# Side-chain replacements in a minibinder against a nuclear transport factor 2 family protein

The surface covered by the binder comprised two helices, neighboring strands and loops, and the C-terminus of a nuclear transport factor 2 family protein from Siphonobacter. The binder was a helical protein of 90 residues.

Target sequence: MRGAIFIFVLVLSFSKVNAQGFEKERAEIDSIISQFSQCISNKDSVSFLRLFTPNSFQWIGVVKNKTNQVVQEHVKSKTNNYFFNDYAVFYKFLGDKGKQEEIFENIIVTNDDVIGSVSFDYQYWNNGKITNWGKEYWTLVKMNGTWKIVNVVFSIAE

Starting binder: SEVYEYFKEKMKDMPLSEMREYAIEVLKELKKAVKEDEEVSEEEREELDEEITGNLGFLNHFKGVLLRGFVEGDGDNRPLVNVVERFLNR

Modelled complex:
Amino acid sequence: MRGAIFIFVLVLSFSKVNAQGFEKERAEIDSIISQFSQCISNKDSVSFLRLFTPNSFQWIGVVKNKTNQVVQEHVKSKTNNYFFNDYAVFYKFLGDKGKQEEIFENIIVTNDDVIGSVSFDYQYWNNGKITNWGKEYWTLVKMNGTWKIVNVVFSIAE
Amino acid sequence: SEVYEYFKEKMKDMPLSEMREYAIEVLKELKKAVKEDEEVSEEEREELDEEITGNLGFLNHFKGVLLRGFVEGDGDNRPLVNVVERFLNR
């Protein structure tokens, strides 16, 4: 316990000193993270779409190796372990019956005044049951005073 | 393909749970059609039945984001479309 607390304090101290100067922008990105989760829980597709760049958004999912082995055991002809946002239609999952929730853990944000990235471990839940999980990465840009997500890249375990 | 465009249009406005239910119903109907079709050889029947059973197993196992790739993949990543086309083009 004491050794872990000591390491935690040192990391926080160094991080604060090195990251000072863009705390406002960091808070704005933290708000985007909260809005993303809230829009899923509230099924708010209009606000959800506003979080993303209007014309150049990428949503790329990649199936983790163990999960892909199970996929291939069921469907031997499936060869690609990835998909793009063109058919993912990310707002369609907001129309699913029941209660959807995305839980973020181990969030790391890096930013200056106009670009940023977010990484985290995610869990996607449907009606109190986990349906998929993995790692998720965002790239963000500040466009005319507003932060927008440029891409979402995520790994998929089920 | 005509099957691909049919399923794409049919499911374009369905939420994920409805897509899953629809795909299950299509596969159940296909399983019945394969079993009852006298022009399907026994070898073809066994291969089609195995593929249909695998697709039903996938839909029973995976209930999240992977369903979209199941139907809307490209090339050999369209398992529902592929098995329906295989039967129709026998």

At each step, a script made replacements in the current lead, the best design so far, and the variant was compared with it. All structures and binding effects were computed, and none was tested experimentally.

## L16F

L16, in binder helix 2, formed a backbone hydrogen bond to target D96. Its replacement with phenylalanine was predicted to be neutral and was not retained. The bond persisted and the ring reached target F93, apparently adding little on its own.

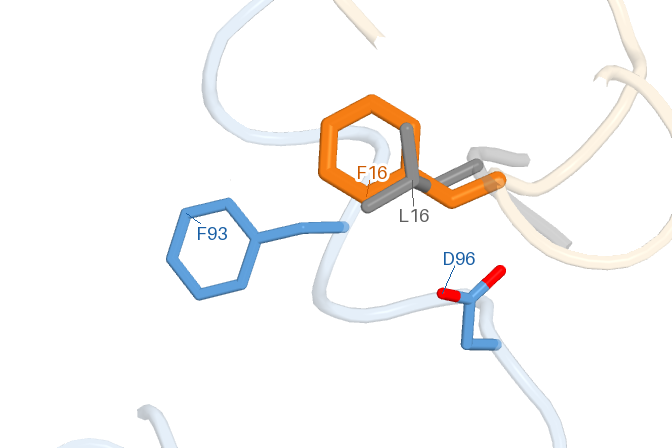
L16F beside target F93 and D96, with the old side chain gray, the new one orange and target residues blue. Here and below, any dashes link polar atoms that lie close in one sampled model; a bond that most other predictions lack is treated as absent in the text.

## M14W/N55F/G57Q

Binder M14 grazed target K92, while N55 and G57 in helix 3 brushed target H74, with N55 also near V75. The combination was predicted to be deleterious. Although each new residue engaged the target, binder G64 and V65 lost their backbone hydrogen bonds to target E158, a cost that may have outweighed the gains.

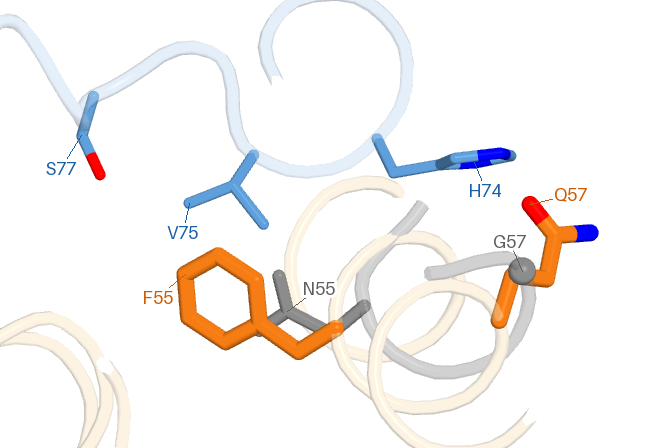
N55F/G57Q near target H74, V75 and S77.

## G54Y/G64L/E72Y

The backbone of binder G64 bonded to target E158, whereas G54 and E72 made only marginal contacts. Enlarging all three was predicted to be strongly deleterious, and no reliable complex emerged. The loop may have needed glycine's small size or conformational freedom at position 64, although that replacement was not isolated.

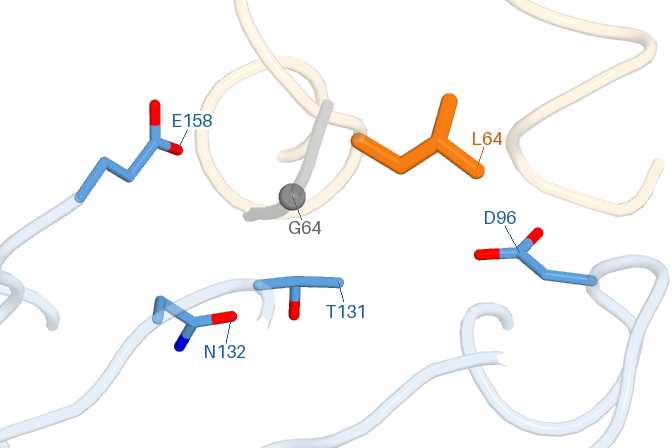
G64L with target D96, T131, N132 and E158.

## P15I/E50D/L66M/R68M

Binder P15 rested on target G95 and D96, E50 paired with target K76, L66 contacted target I156 and E158, and R68 skimmed target V89 and K92. The predicted effect was neutral, leaving the lead unchanged. The methionines added packing against target V63 and V89, perhaps offsetting the salt bridge lost by the shorter D50.

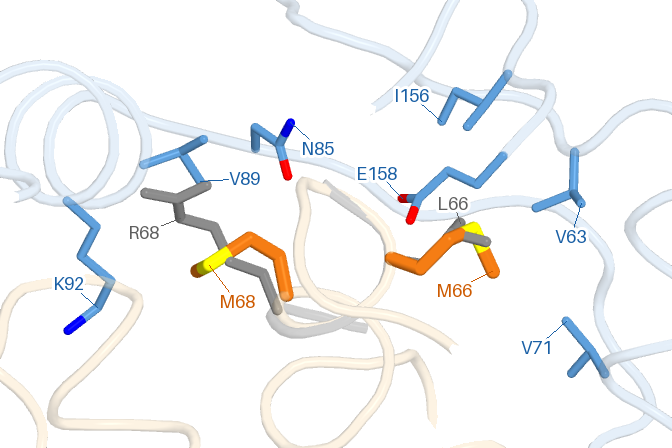
L66M/R68M among target V63, V89, I156 and E158.

## H61R/V65P/N77D

Binder H61 lay against target V70, and N77 bonded to target N80. Binder V65 contacted target F83, F154 and I156, with a backbone bond to E158. This set was predicted to be beneficial and became the current lead.

D77 formed a salt bridge with target K78 and hydrogen bonds to the T79 and N80 backbone, as suits a carboxylate facing a basic loop. R61 reached target H74 and the E158 backbone, while P65 settled against target N132 and I156. The richer polar network plausibly helped, but the contributions could not be separated.

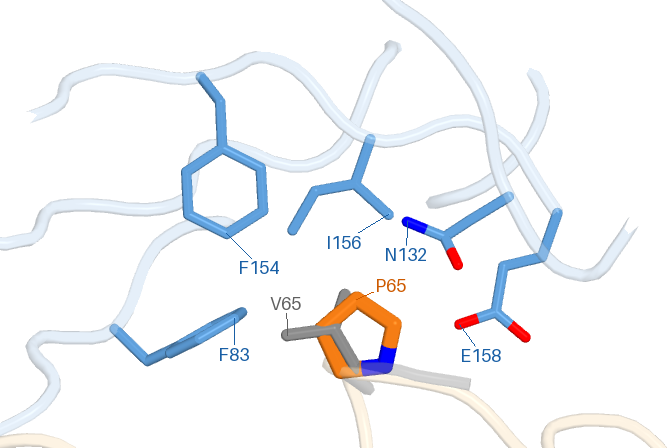
V65P beside target F83, N132, F154, I156 and E158.

## K12Q/D13E/E51H/F70Y

Binder K12 made a backbone bond to target K92, while D13, E51 and F70 lightly touched target K92, S77 and V75, respectively. Predicted to be neutral, the variant was set aside. E13 gained a salt bridge to target K92 as position 12 lost its bond, suggesting an even exchange.

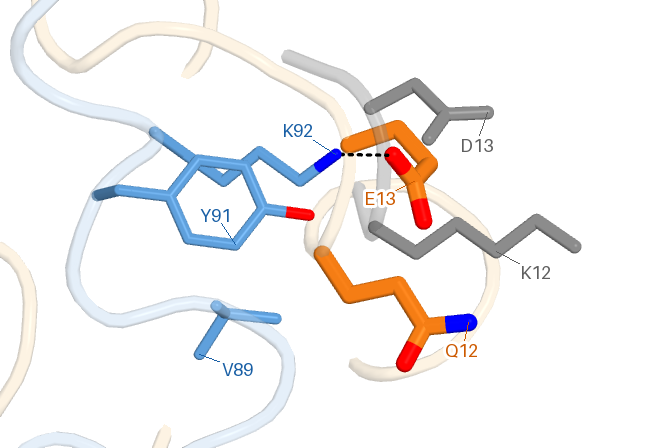
K12Q/D13E near target V89, Y91 and K92.

## P15E/F62M/D74T

Binder P15 sat against target G95 and D96, F62 covered target T67, V70, V71 and E158, and D74 bonded to target Y82. A strongly deleterious effect was predicted. M62 kept only target V70 and E158, T74 disengaged, and binder K12, L16 and S17 lost their backbone bonds. Reduced aromatic coverage and a new negative charge near target D96 were both plausible causes.

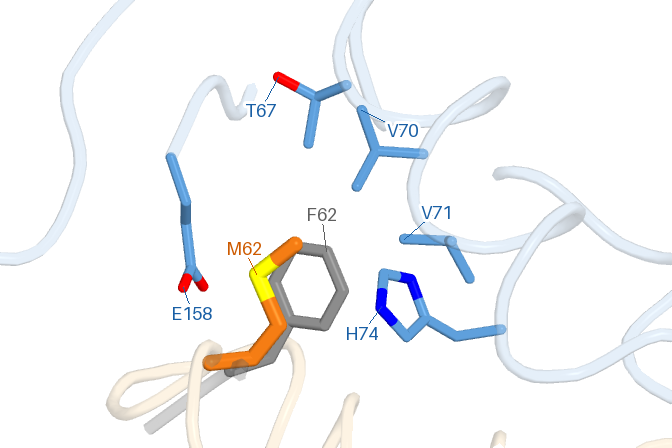
F62M with target T67, V70, V71 and E158.

## K8Y/N55Q/L66E

Binder K8 had no stable partner and N55 was peripheral, but L66 nestled against target V63, I156 and E158. These replacements were predicted to be strongly deleterious, and the binder could not be placed with confidence. A carboxylate at position 66 probably suited neither the hydrophobic neighbors nor the acidic target E158.

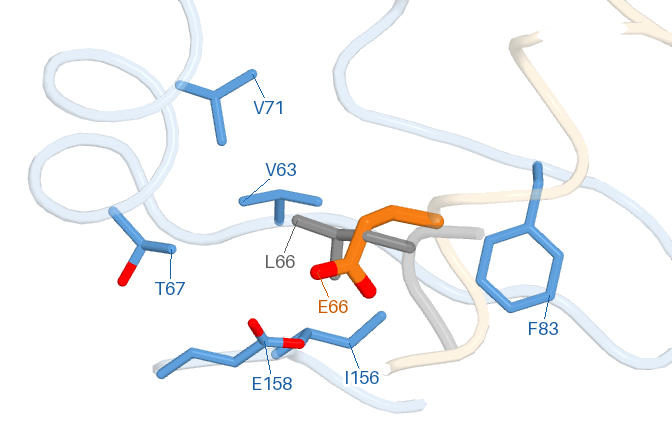
L66E among target V63, I156 and E158.

## G54L/P65W/D74T/D77Q

Binder G54 bordered target H74 and V75, P65 contacted target N132 and I156, and D74 and D77 held target Y82 and the K78–N80 loop, respectively. The net prediction was neutral, so the lead stood. W65 reached a broad, largely aromatic patch including target W59, F83, F90, F93 and F154. That burial may have compensated for the polar bonds surrendered by both aspartates.

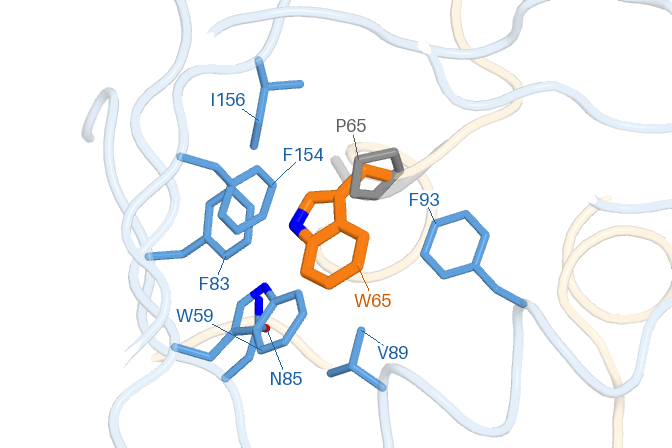
P65W with target W59, F83, F93 and F154.

## L66Y

Tyrosine replaced the leucine lying against target V63, I156 and E158. It was predicted to be neutral and was not adopted. The ring contacted target V63, V71 and F83, with hydrogen bonds to K78 and N80, suggesting room for a larger uncharged residue.

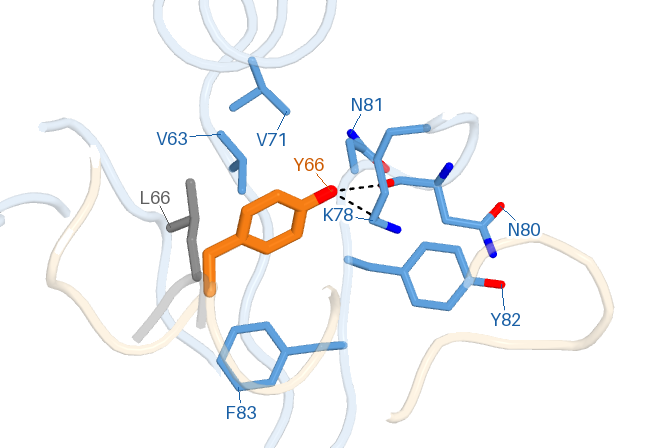
L66Y near target V63, V71, K78, N80 and F83.

## E18D/E50Q/G54A/G57S

Binder E50 formed a salt bridge with target K76, while E18 grazed target D96 and both glycines skirted target H74. Together, the replacements were predicted to be deleterious. S57 bonded to target H74, but the salt bridge disappeared, as did binder K12's backbone bond and F58's contact with that histidine. Because losing the bridge had been tolerated earlier, the indirect losses may have mattered more.

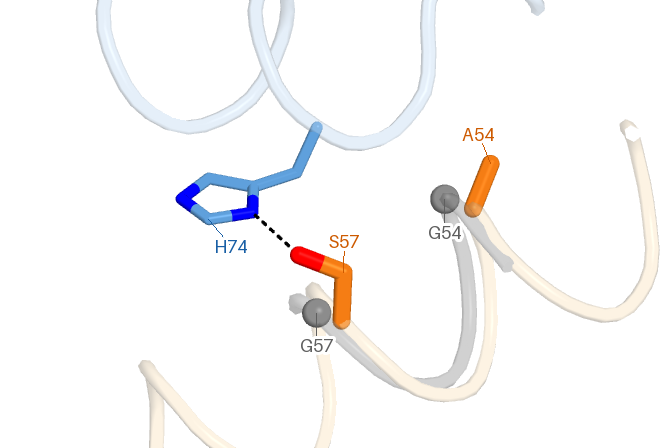
G54A/G57S beside target H74.

## D13R/F58M/F62R/G64E

Binder F58 and F62 covered the target helix around V71, G64 bonded to target E158, and D13 lay near target K92. The prediction was strongly deleterious, with no dependable binding mode. Removing both rings from a hydrophobic surface, or placing an acid beside target E158, could have been responsible.

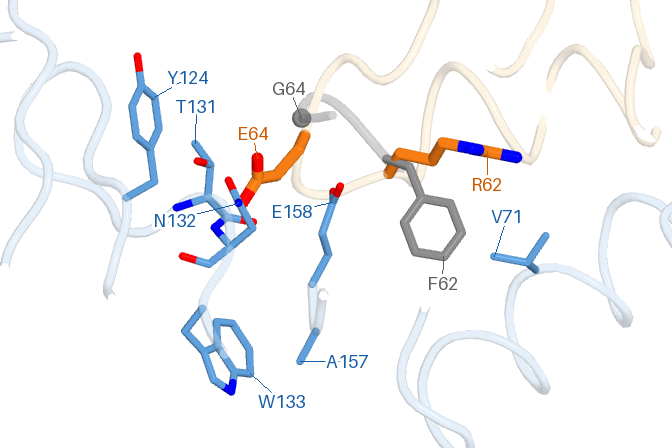
F62R/G64E, superimposed on the current lead, with target V71, N132 and E158.

## K12M/D13M/D77T

Binder K12 bonded to target K92, which D13 only brushed, and D77 gripped the target K78–N80 loop. This step was predicted to be deleterious. The methionines contacted target V89 and K92, but T77 kept only packing against target N80. The lost polar network was a likely cause, here without the W65 burial that had accompanied D77Q.

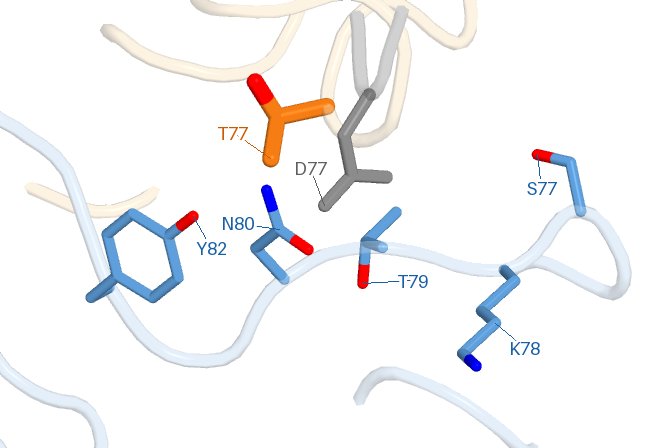
D77T near target K78, T79 and N80.

## P15T/L16F/N55L/G57S

Binder P15 and L16 met target D96 through packing and a backbone bond, respectively, while N55 and G57 scarcely reached the target helix at H74. The four replacements were predicted to be beneficial and were carried forward.

T15 hydrogen-bonded to target D96, and F16 lay against target V89, K92 and F93. L55 contacted target V75, and S57 bonded to target H74. Since L16F alone had been neutral in the starting design and G57S had appeared in a deleterious set, the gain may have required the other replacements or the combination.

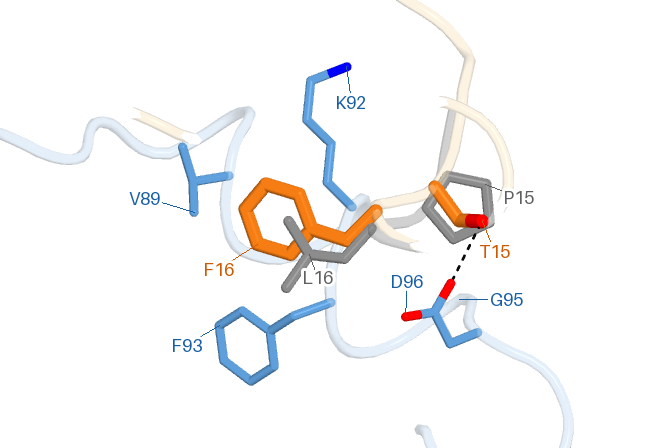
P15T/L16F with target V89, K92, F93, G95 and D96.

## E51L/R68E/F70W

Binder E51 bonded to target S77, R68 engaged target F83, F84 and V89, and F70 fitted against target V71, V75 and K78. Replacing them was predicted to be deleterious. L51 and E68 lacked their predecessors' hydrogen bonds, and W70, perhaps too bulky for the site, made no lasting contact.

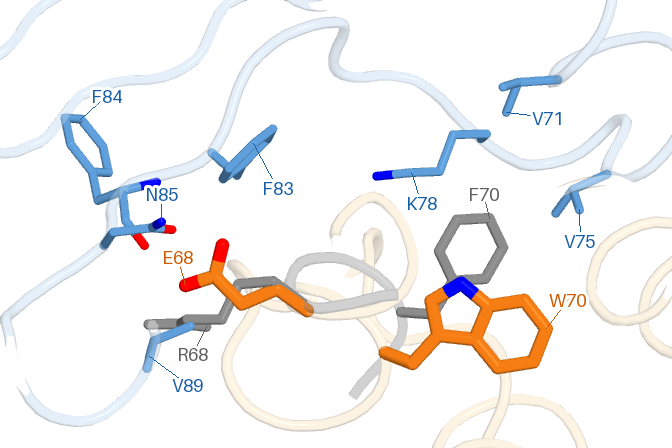
R68E/F70W among target V71, V75, K78, F83 and V89.

## S17E/M19S/F58R

Binder S17 bonded to target D96, M19 leaned on target K92, and F58 covered target V71, H74 and V75. The variant was predicted to be strongly deleterious and yielded no credible docked arrangement. Repulsion between E17 and target D96, or an arginine facing the target valines, offered possible explanations.

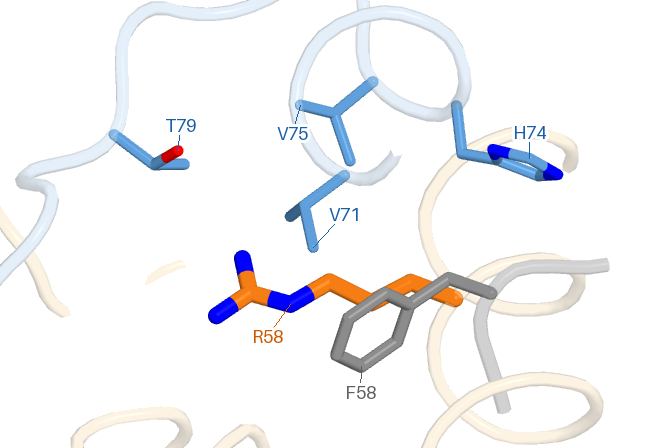
F58R beside target V71, H74 and V75.

## G73N

G73, in a binder loop, had no persistent target contact. Asparagine there was predicted to be beneficial and was retained. It bonded to the backbone of target Y82 and lay against F83, while binder G69 gained a backbone bond to target K78. The improvement belonged to this one replacement, which probably secured the loop to the target strand.

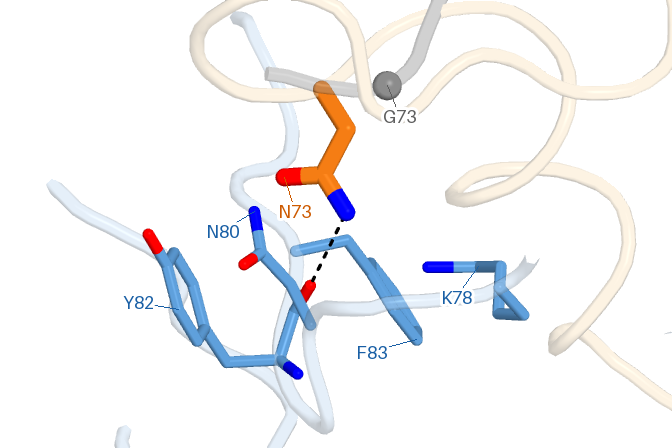
G73N near target K78, N80, Y82 and F83.

## The design carrying P15T/L16F/N55L/G57S/H61R/V65P/G73N/N77D

Best design overall: SEVYEYFKEKMKDMTFSEMREYAIEVLKELKKAVKEDEEVSEEEREELDEEITGLLSFLNRFKGPLLRGFVENDGDDRPLVNVVERFLNR

This design was predicted to bind far better than the starting binder, and its interface was modeled with confidence.

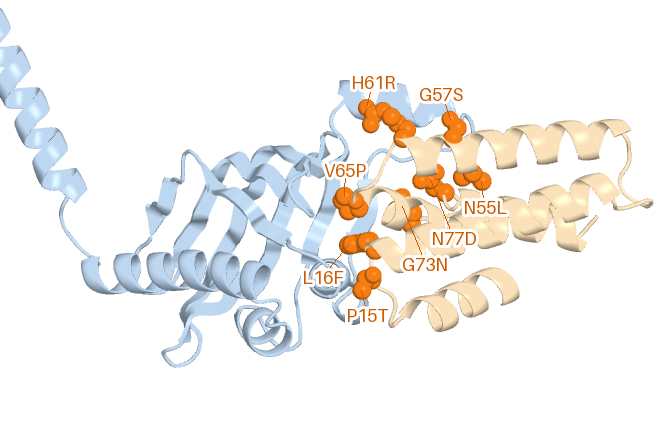
The whole complex, with the target pale blue, the binder pale orange and side chains differing from the start as orange spheres.

The predictions favored a hydrophobic center, with binder F58, F62 and F70, joined by L55, covering target V70, V71 and V75. Position 66 accepted leucine, methionine or tyrosine, and position 65 accommodated nonpolar residues as large as tryptophan.

Around this center, the favored designs supplied matched polar partners: hydroxyls at binder 15 and 17 for target D96, serine at 57 for target H74, arginine at 61 for the target E158 backbone, asparagine at 73 for the target Y82 backbone, and aspartate at 77 for the target K78–N80 loop. Only the asparagine's benefit was isolated.

Although the evidence came from combined replacements, the predictions argued against charges at binder 58, 62 and 66, acids at 15 or 17, replacing G64, and adding contacts at the expense of backbone hydrogen bonds to target D96 and E158.